Researcher: The target is a TY-Chap central domain-containing protein from Cyanophyceae, possibly one domain of a longer chain. The binder is a nanobody. Numbering is sequential along each chain.
Target sequence: MNFQTEAQKACYQKVADWLPELCDRISYPVAHNPIFSLQVGSATVLVEIRPLYETESIIYIWAYVATEVEVSDDLMLYLLNQNDVFRFGGFSMPEDGDVRFHVTLLGASCQQNEFQLALTEVLESADRYDDLIVKRWGGRRAADSLFDI
Starting nanobody: QVQLVESGGGSVQAGGSLRLSCAASGSLADFLMVAWFRQAPGKGREGVAVIFGLPYERDAVKGRFTISQDNAKNTLYLQMNSLKPEDTAMYYCAARGYDYSSRYPKLRQGRQYWGQGTQVTVSS

Here is the predicted structure of the unmutated complex.
């Protein structure tokens, strides 16, 4: 496990202690960086612990929702309008045709119940919107596209 | 760089079983994704099972194939049961890294590695 700062390491340990209490199916796909992977239904969510300056960290919770989606003005407007509704996080488009939902939290100040609410938002939104987006704008649900890596 | 070497292919009759193995020169635990793909004659390569933190099998093989990873042996497995003639294909082990130095984590940006493949032939 590669930690760039002590703050990042401390946040990783805190989240590692919380996740078993919040999810039954968790894993730690470790490619030298502190990342957790978890699944609810068809949704796969990553929780990344990133450094922020020397003394802080970021908890980045995200899931791909759909891939190969037809990008249009209607899709972009829809995603922006839906972003106005969420209490935590929102949609982004990391590459053309990829729809992602994500939440960012400060690591040091984050409490377990705050983390749980943010994690739940990502899980529920990824699951709720994947079929809806694919039905209307094509592409594939993220779960189906895992096999096309 | 990482090398992936498949083994365990062969010929079996329909209804039989095979276990494919993929030995890695680097740590499999360090990859974001490890997977089995297959390519039948005249068809495109398709993923059949992946470990992305957790194991997933494509619907067409779910219940018959099981992907697993043994980190102590640094080996990826595909247990194939109840084999059918349509499972006949070249099977490939694949892995995808994740560039964590990137400011924006993008699932498709990691370096991809492929094995040479192992043939599975299922006769009627």
């Amino acid at each position: 496990m590669n930690f760039q700062t002590e703050a990042q390491k401390a946040c990783y340990q805190k989240v590692a202690d919380w996740l078993p209490e919040l999810c039954d199916r968790i894993s730690y796909p470790v490619a030298h960086n502190p990342i957790f992977s978890l699944q609810v239904g068809s949704a796969t969510v990553l929780v990344e612990i990133r450094p922020l300056y020397e003394t802080e960290s970021i908890i980045y919770i995200w899931a791909y929702v759909a891939t190969e989606v037809e990008v249009s003005d209607d899709l972009m407007l829809y995603l922006l309008n839906q972003n106005d509704v969420f209490r935590f996080g929102g949609f982004s488009m990391p590459e053309d045709g990829d729809v992602r939902f994500h939440v960012t939290l400060l690591g040091a100040s984050c409490q377990q119940n705050e983390f749980q609410l943010a994690l739940t938002e990502v899980l529920e939104s990824a699951d709720r919107y994947d079929d809806l987006i694919v039905k209307r704008w094509g592409g594939r649900r993220a779960a189906d596209s895992l096999f096309d890596i | 760089q990482v090398q992936l070497v498949e083994s365990g292919g062969g010929s079996v009759q329909a209804g039989g079983s095979l276990r494919l193995s993929c030995a890695a020169s680097g740590s499999l635990a360090d990859f974001l994704m490890v997977a089995w793909f297959r390519q039948a004659p005249g068809k495109g390569r398709e993923g059949v099972a992946v470990i992305f933190g957790l194991p997933y099998e494509r619907d067409a093989v779910k219940g018959r194939f099981t992907i697993s990873q043994d980190n102590a042996k640094n080996t990826l497995y595909l247990q194939m049961n109840s084999l059918k003639p349509e499972d006949t294909a070249m099977y490939y082990c694949a892995a995808r890294g994740y560039d964590y130095s990137s400011r924006y984590p993008k699932l498709r940006q990691g370096r991809q590695y492929w094995g040479q493949g192992t043939q599975v032939t299922v006769s009627s």
What does the site look like?

Modeller: It is mostly a strand surface, with target I35, L46, W62 and Y64 offering greasy patches and E48 and R50 adding charge. The loop at H32 and N33 borders it, as do acidic D98 and E95. The C-terminal stretch, L146 to I149, supplies more grease plus the acid D148. All three CDRs of the nanobody take part. Structures and outcomes alike are computed, not measured: each effect comes from comparing how well a predictor rates the modelled interfaces.

Researcher: Start with Y98N in CDR3. What does Y98 do?

Modeller: Y98 packs on target I35 and E48 and also hydrogen-bonds to E48. With N98 the design ranks far worse than the baseline, which stays as it is. The model settles on no reliable pose, so there are no new contacts to read. A likely reason is that asparagine lacks the aromatic ring that covers I35.

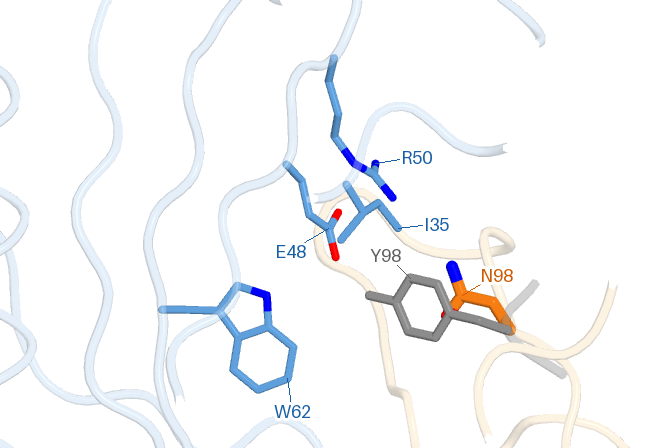
Y98N beside target I35, E48, R50 and W62; old side chain gray, new one orange, target residues blue. Dashes in these pictures mark polar contacts in a single prediction; some don't hold up in repeat predictions, and the text doesn't count them.

Researcher: Next, three edits together: R58V in CDR2, with R96L and Y100I in CDR3.

Modeller: R58 packs on target F147 and forms a salt bridge with D148. R96 only grazes I149, while Y100 packs on N33 and I35. The trio is expected to be a much weaker binder, and the baseline is kept. Again the pose is too uncertain to interpret. Valine cannot replace the charge that pairs with D148, which may contribute, but the three effects can't be separated.

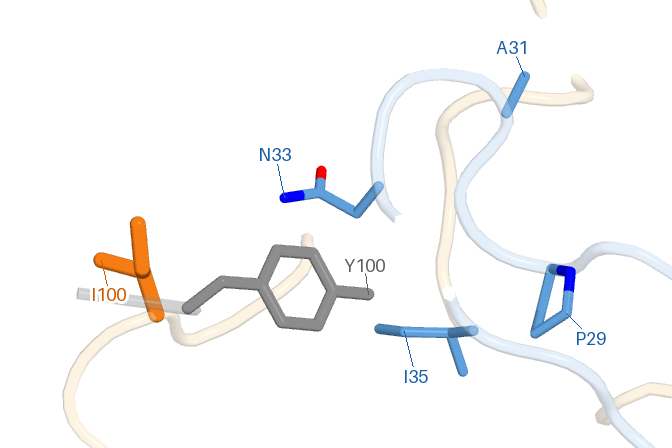
Y100I beside target P29, A31, N33 and I35.

Researcher: What about Y98E with L107I, both in CDR3?

Modeller: Y98 has the I35 and E48 contacts already described. L107 packs on target W62 and Y64, and its backbone hydrogen-bonds to Y64. This pair is predicted to diminish binding sharply, so neither edit is carried forward. No trustworthy pose emerges. Glutamate would place a negative charge near the target's own E48, a plausible source of repulsion, though L107I is changed at the same time.

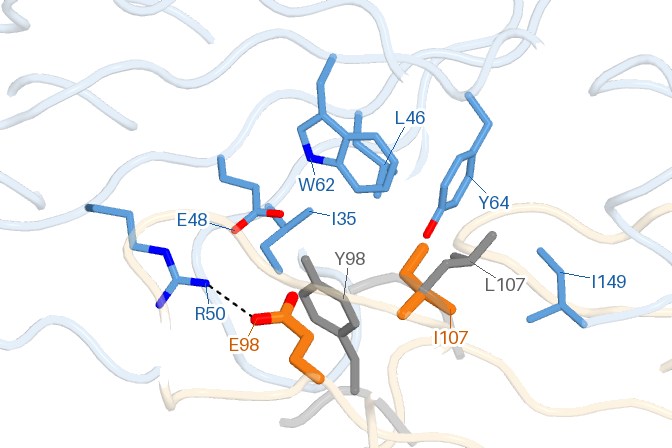
Y98E and L107I beside target I35, L46, E48, R50, W62, Y64 and I149.

Researcher: And G53L in CDR2 with Y100W in CDR3?

Modeller: G53 uses its backbone to hydrogen-bond with target S27, and Y100 packs on N33 and I35. The double edit ranks far worse, and the baseline stands. The modelled pose is unreliable here too. Both new side chains are bulkier, so crowding is possible, but nothing shows which one matters.

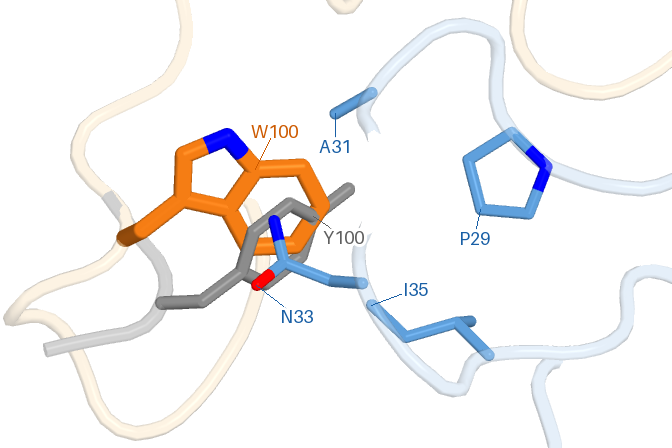
Y100W beside target P29, A31, N33 and I35.

Researcher: Can L107I be tested alone?

Modeller: Yes, and it isolates a residue that packs on target W62 and Y64. The ranking is essentially unchanged, so the baseline keeps L107. I107 still packs on both aromatics but loses the backbone hydrogen bond to Y64. Isoleucine is as greasy as leucine and similar in size, which may explain the small effect. It also suggests that Y98E is the more damaging half of the earlier pair.

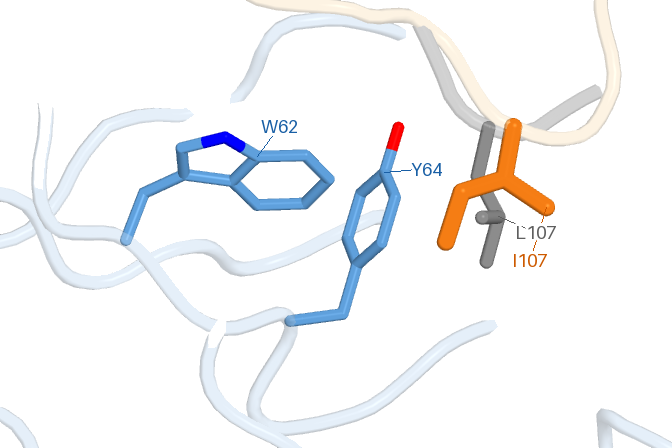
L107I beside target W62 and Y64.

Researcher: Now A29L in CDR1, with L54F and Y56Q in CDR2.

Modeller: A29 grazes target A31. L54 packs on R25, S27 and L38. Y56 hydrogen-bonds to Q39 and T44 and packs on Q39, L146 and F147. Together the edits are predicted to boost binding, and all three join the baseline. L29 now packs on H32, and F54 reaches R25, I26, S27 and Q39, while Q56 keeps only light contact. Larger nonpolar side chains at 29 and 54 may outweigh what Y56 gives up, but no single edit can claim the gain.

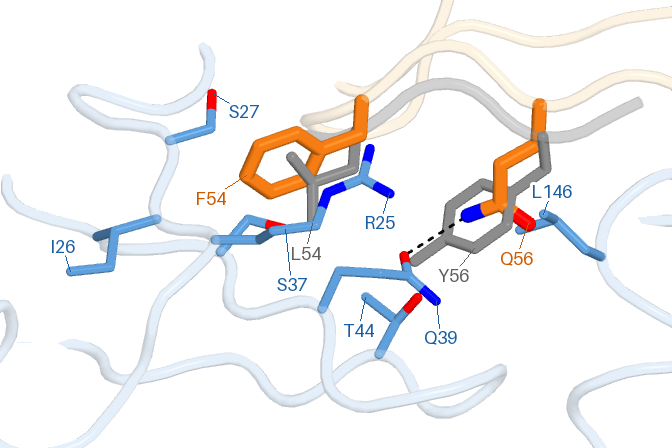
L54F and Y56Q beside target R25, I26, S27, S37, Q39, T44 and L146.

Researcher: From that baseline, F52L in CDR2.

Modeller: F52 packs on target T44, L46 and L146. The edit ranks better, and L52 enters the baseline. It still packs on T44 and L46, gives up L146, and gains a backbone hydrogen bond to S37. Perhaps a smaller nonpolar side chain lets the loop sit closer to the strand.

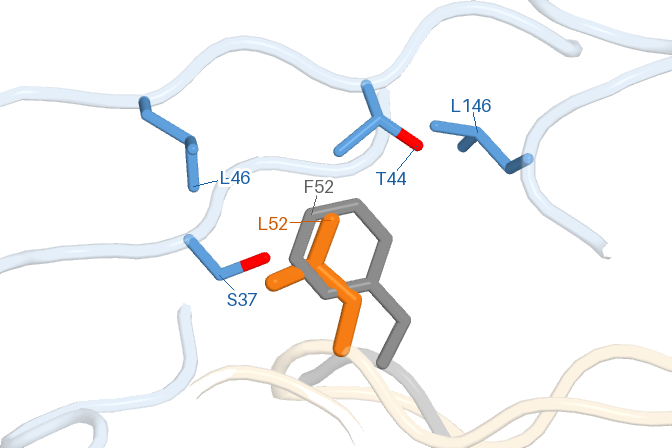
F52L beside target S37, T44, L46 and L146.

Researcher: Does L107I behave the same way in this new setting?

Modeller: L107 still packs on target W62 and Y64, with its backbone bonded to Y64. This time the edit is expected to be a weaker binder, and L107 stays. I107 adds packing on I149 but loses the backbone bond, and Q112 of the nanobody loses its hydrogen bond to the backbone of I149. Isoleucine's branch sits nearer the backbone, so its shape may suit this version less well.

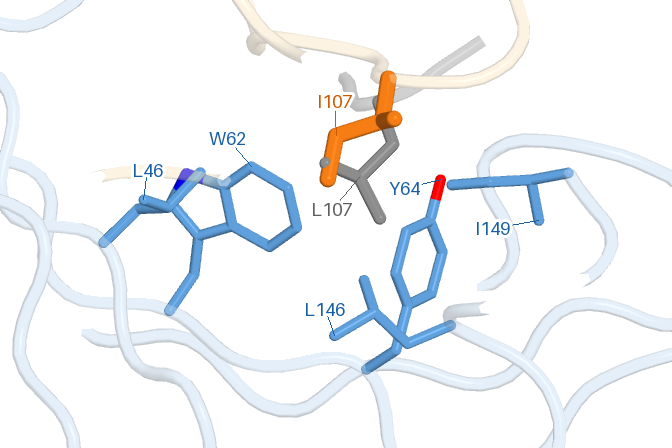
L107I beside target L46, W62, Y64, L146 and I149.

Researcher: Then R96S in CDR3.

Modeller: R96 now packs on target I149 and hydrogen-bonds to its backbone. Replacing it is predicted to diminish binding by a wide margin, so the baseline keeps R96. S96 has no steady contact with the target, and Q112 loses its bond to I149 as well. Serine is probably too short to do arginine's job.

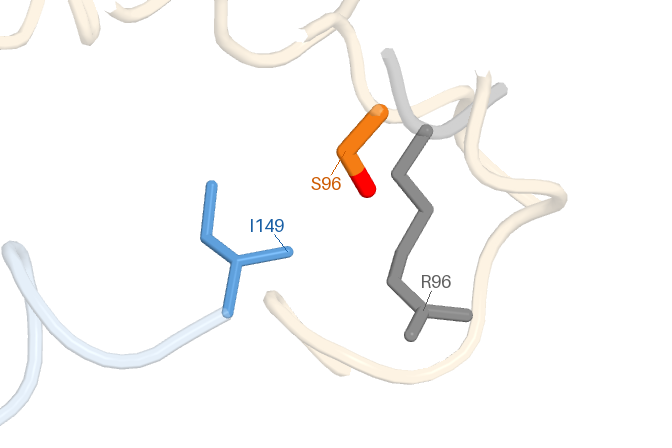
R96S beside target I149.

Researcher: A35G, at the end of CDR1?

Modeller: A35 packs on target I149. The glycine version ranks worse and is dropped. G35 merely skims I149, and L52 loses its packing on L46, although V50 picks up I149. Glycine has no side chain to offer, so even alanine's small methyl group may count here.

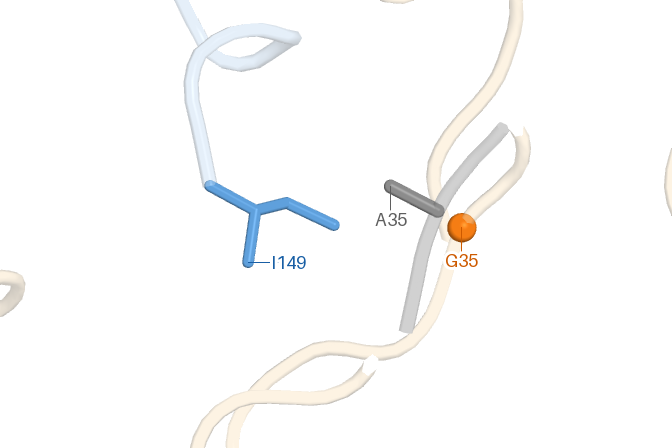
A35G beside target I149.

Researcher: Next, L32I in CDR1 with R103P in CDR3.

Modeller: L32 lightly touches target V30 and A31, and R103 hydrogen-bonds to Y60 through its backbone. The pair is expected to be a stronger binder, and both edits enter the baseline. I32 packs on V30. P103 loses the bond to Y60 and sits lightly against R50, while nearby L107 gains L46 and R108 gains packing on E95 and D98. Isoleucine's greasy match with V30 may help, but the two edits aren't separated.

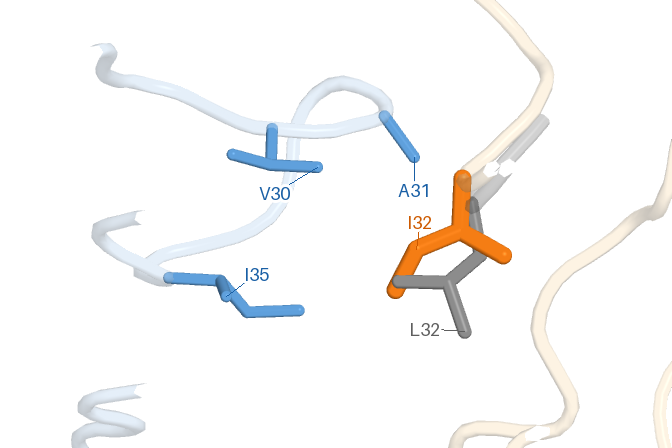
L32I beside target V30, A31 and I35.

Researcher: P105L, also in CDR3?

Modeller: P105 packs on target E48 and W62, and its backbone hydrogen-bonds to R100. The leucine version ranks better and becomes the baseline. L105 loses that packing, but its backbone now bonds to both E48 and R100. Leucine's backbone is less constrained than proline's, which may allow the extra bond. R96 no longer packs on I149, yet the ranking still improves.

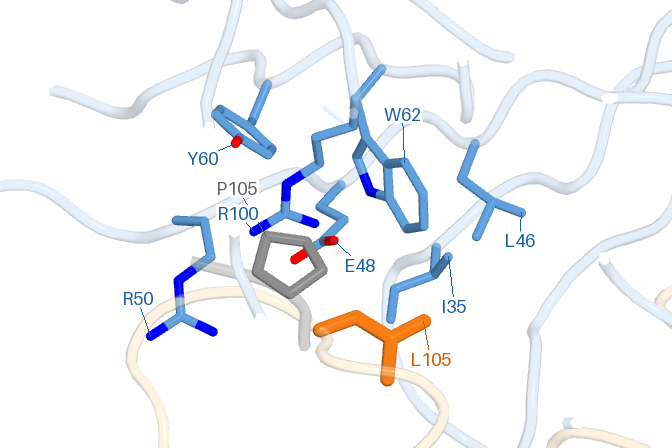
P105L beside target I35, L46, E48, R50, Y60, W62 and R100.

Researcher: Try F54R in CDR2.

Modeller: F54 packs broadly, on target R25, I26, S27, S37, L38 and Q39. Arginine there is predicted to diminish binding, so F54 remains. R54 packs on Y28 and Q39 and hydrogen-bonds to Q39, but the rest of the patch is given up. A charged side chain next to target R25 is probably a poor trade for a nonpolar ring.

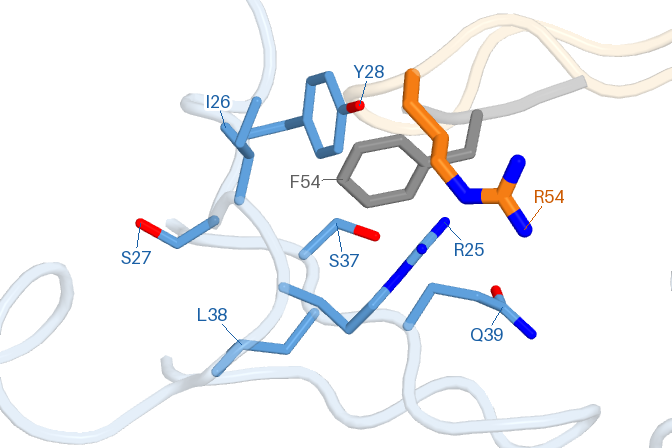
F54R beside target R25, I26, S27, Y28, S37, L38 and Q39.

Researcher: Now L29E and M33W in CDR1, with G53N in CDR2.

Modeller: L29 brushes target A31 and H32, M33 packs on L146 and I149, and G53 lies lightly against S27 and S37. The trio ranks far worse, and none of it is kept. E29 touches the same residues as before, W33 keeps I149 but not L146, and N53 packs on S37. Meanwhile L52 loses its backbone bond to S37 and its packing on L46 and L146. Added bulk at 33 and 53 may push CDR2 out of place, though the blame can't be divided.

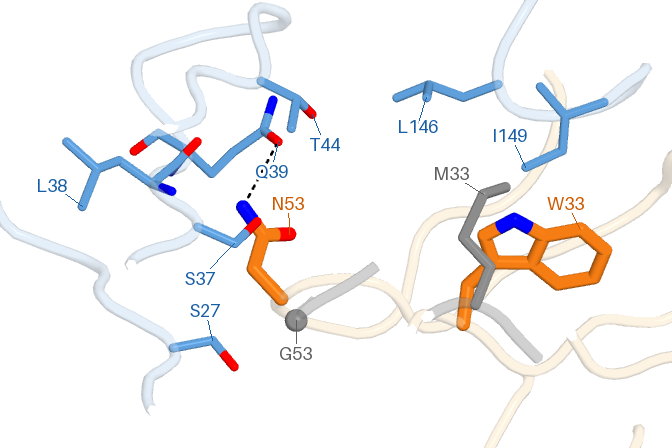
G53N and M33W beside target S27, S37, L38, Q39, T44, L146 and I149.

Researcher: E57Y in CDR2 with K106R in CDR3?

Modeller: E57 just reaches target F147, and K106 packs on P94. The pair is expected to be a weaker binder, leaving the baseline unchanged. Y57 gains nothing on F147. R106 still packs on P94 but lies near R100, where like charges may repel. M33 also loses I149, and neither edit is isolated.

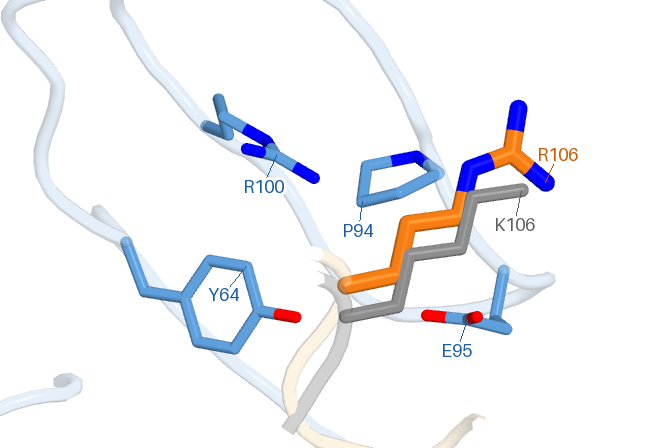
K106R beside target Y64, P94, E95 and R100.

Researcher: L107G, then.

Modeller: L107 packs on target W62, Y64 and I149 in this baseline. Glycine ranks far worse, so L107 stays. G107 makes no steady contact, and the whole nanobody shifts on the target. Losing a greasy side chain between two aromatics and I149 probably removes an anchor.

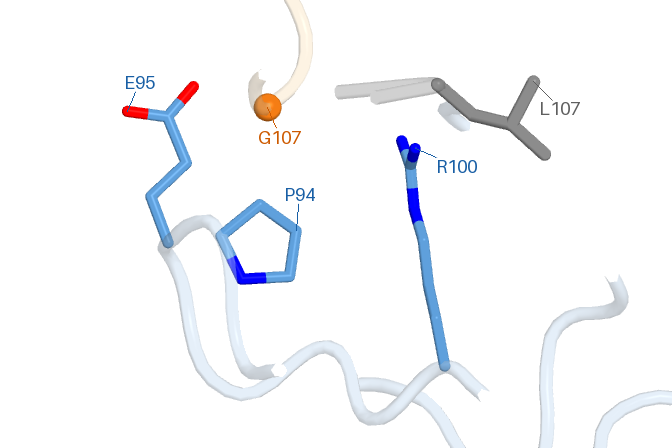
L107G beside target P94, E95 and R100, with the old binder laid onto the new pose.

Researcher: And L29P in CDR1, F54Y in CDR2 and Y98H in CDR3?

Modeller: L29 grazes target A31 and H32, F54 covers its broad patch from R25 to Q39, and Y98 packs on A31, N33 and I35. The combination is predicted to diminish binding severely, and the baseline holds. P29 loses steady contact, Y54 packs only on Y28 and Q39, and H98 barely meets N33 and I35. Tyrosine's added polar group may suit the nonpolar part of that patch less well, but the three edits remain entangled.

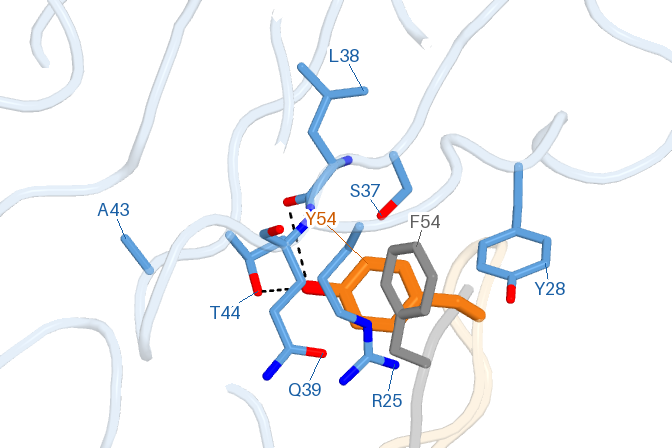
F54Y beside target R25, Y28, S37, L38, Q39, A43 and T44.

Researcher: Which design is best overall?

Modeller: The baseline carrying A29L, L32I, F52L, L54F, Y56Q, R103P and P105L. It ranks far better than the start, with a confidently modelled interface.
Final nanobody: QVQLVESGGGSVQAGGSLRLSCAASGSLLDFIMVAWFRQAPGKGREGVAVILGFPQERDAVKGRFTISQDNAKNTLYLQMNSLKPEDTAMYYCAARGYDYSSPYLKLRQGRQYWGQGTQVTVSS

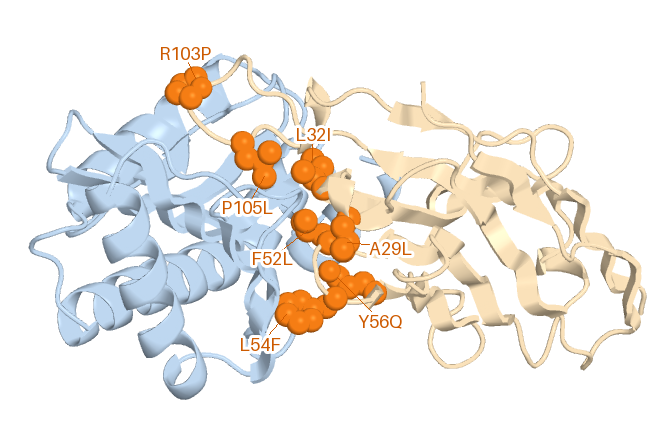
The whole final complex, target pale blue and nanobody pale orange, with side chains that differ from the start as orange spheres.

Researcher: So what does this target want from a binder?

Modeller: The predictions favor a greasy, well-shaped core with charges at its edges. At 107, leucine suits W62, Y64 and I149: glycine fares far worse, and isoleucine ranges from neutral to worse. At 98, keep tyrosine over I35; asparagine alone is very costly, and glutamate and histidine appear only in losing combinations. At 54, a large nonpolar ring looks best; arginine is worse, while tyrosine's loss is shared with other edits. At 52, leucine beats phenylalanine, and at 35, alanine beats glycine.

At 105, leucine beats proline, apparently through the backbone rather than side-chain packing. R58 pairs with D148, and R108 with E68 and D98, so positive charge looks sensible there, though R58 is only tested in company and R108 never. R96 matters in one baseline, but its contact with I149 later fades. Y100 is also best left alone, with less certainty, because both replacements come with other edits. Avoid trimming side chains that fill the core, placing negative charge near E48, or adding bulk at G53, where the evidence is again only from combinations. Whether the final design truly binds remains unknown.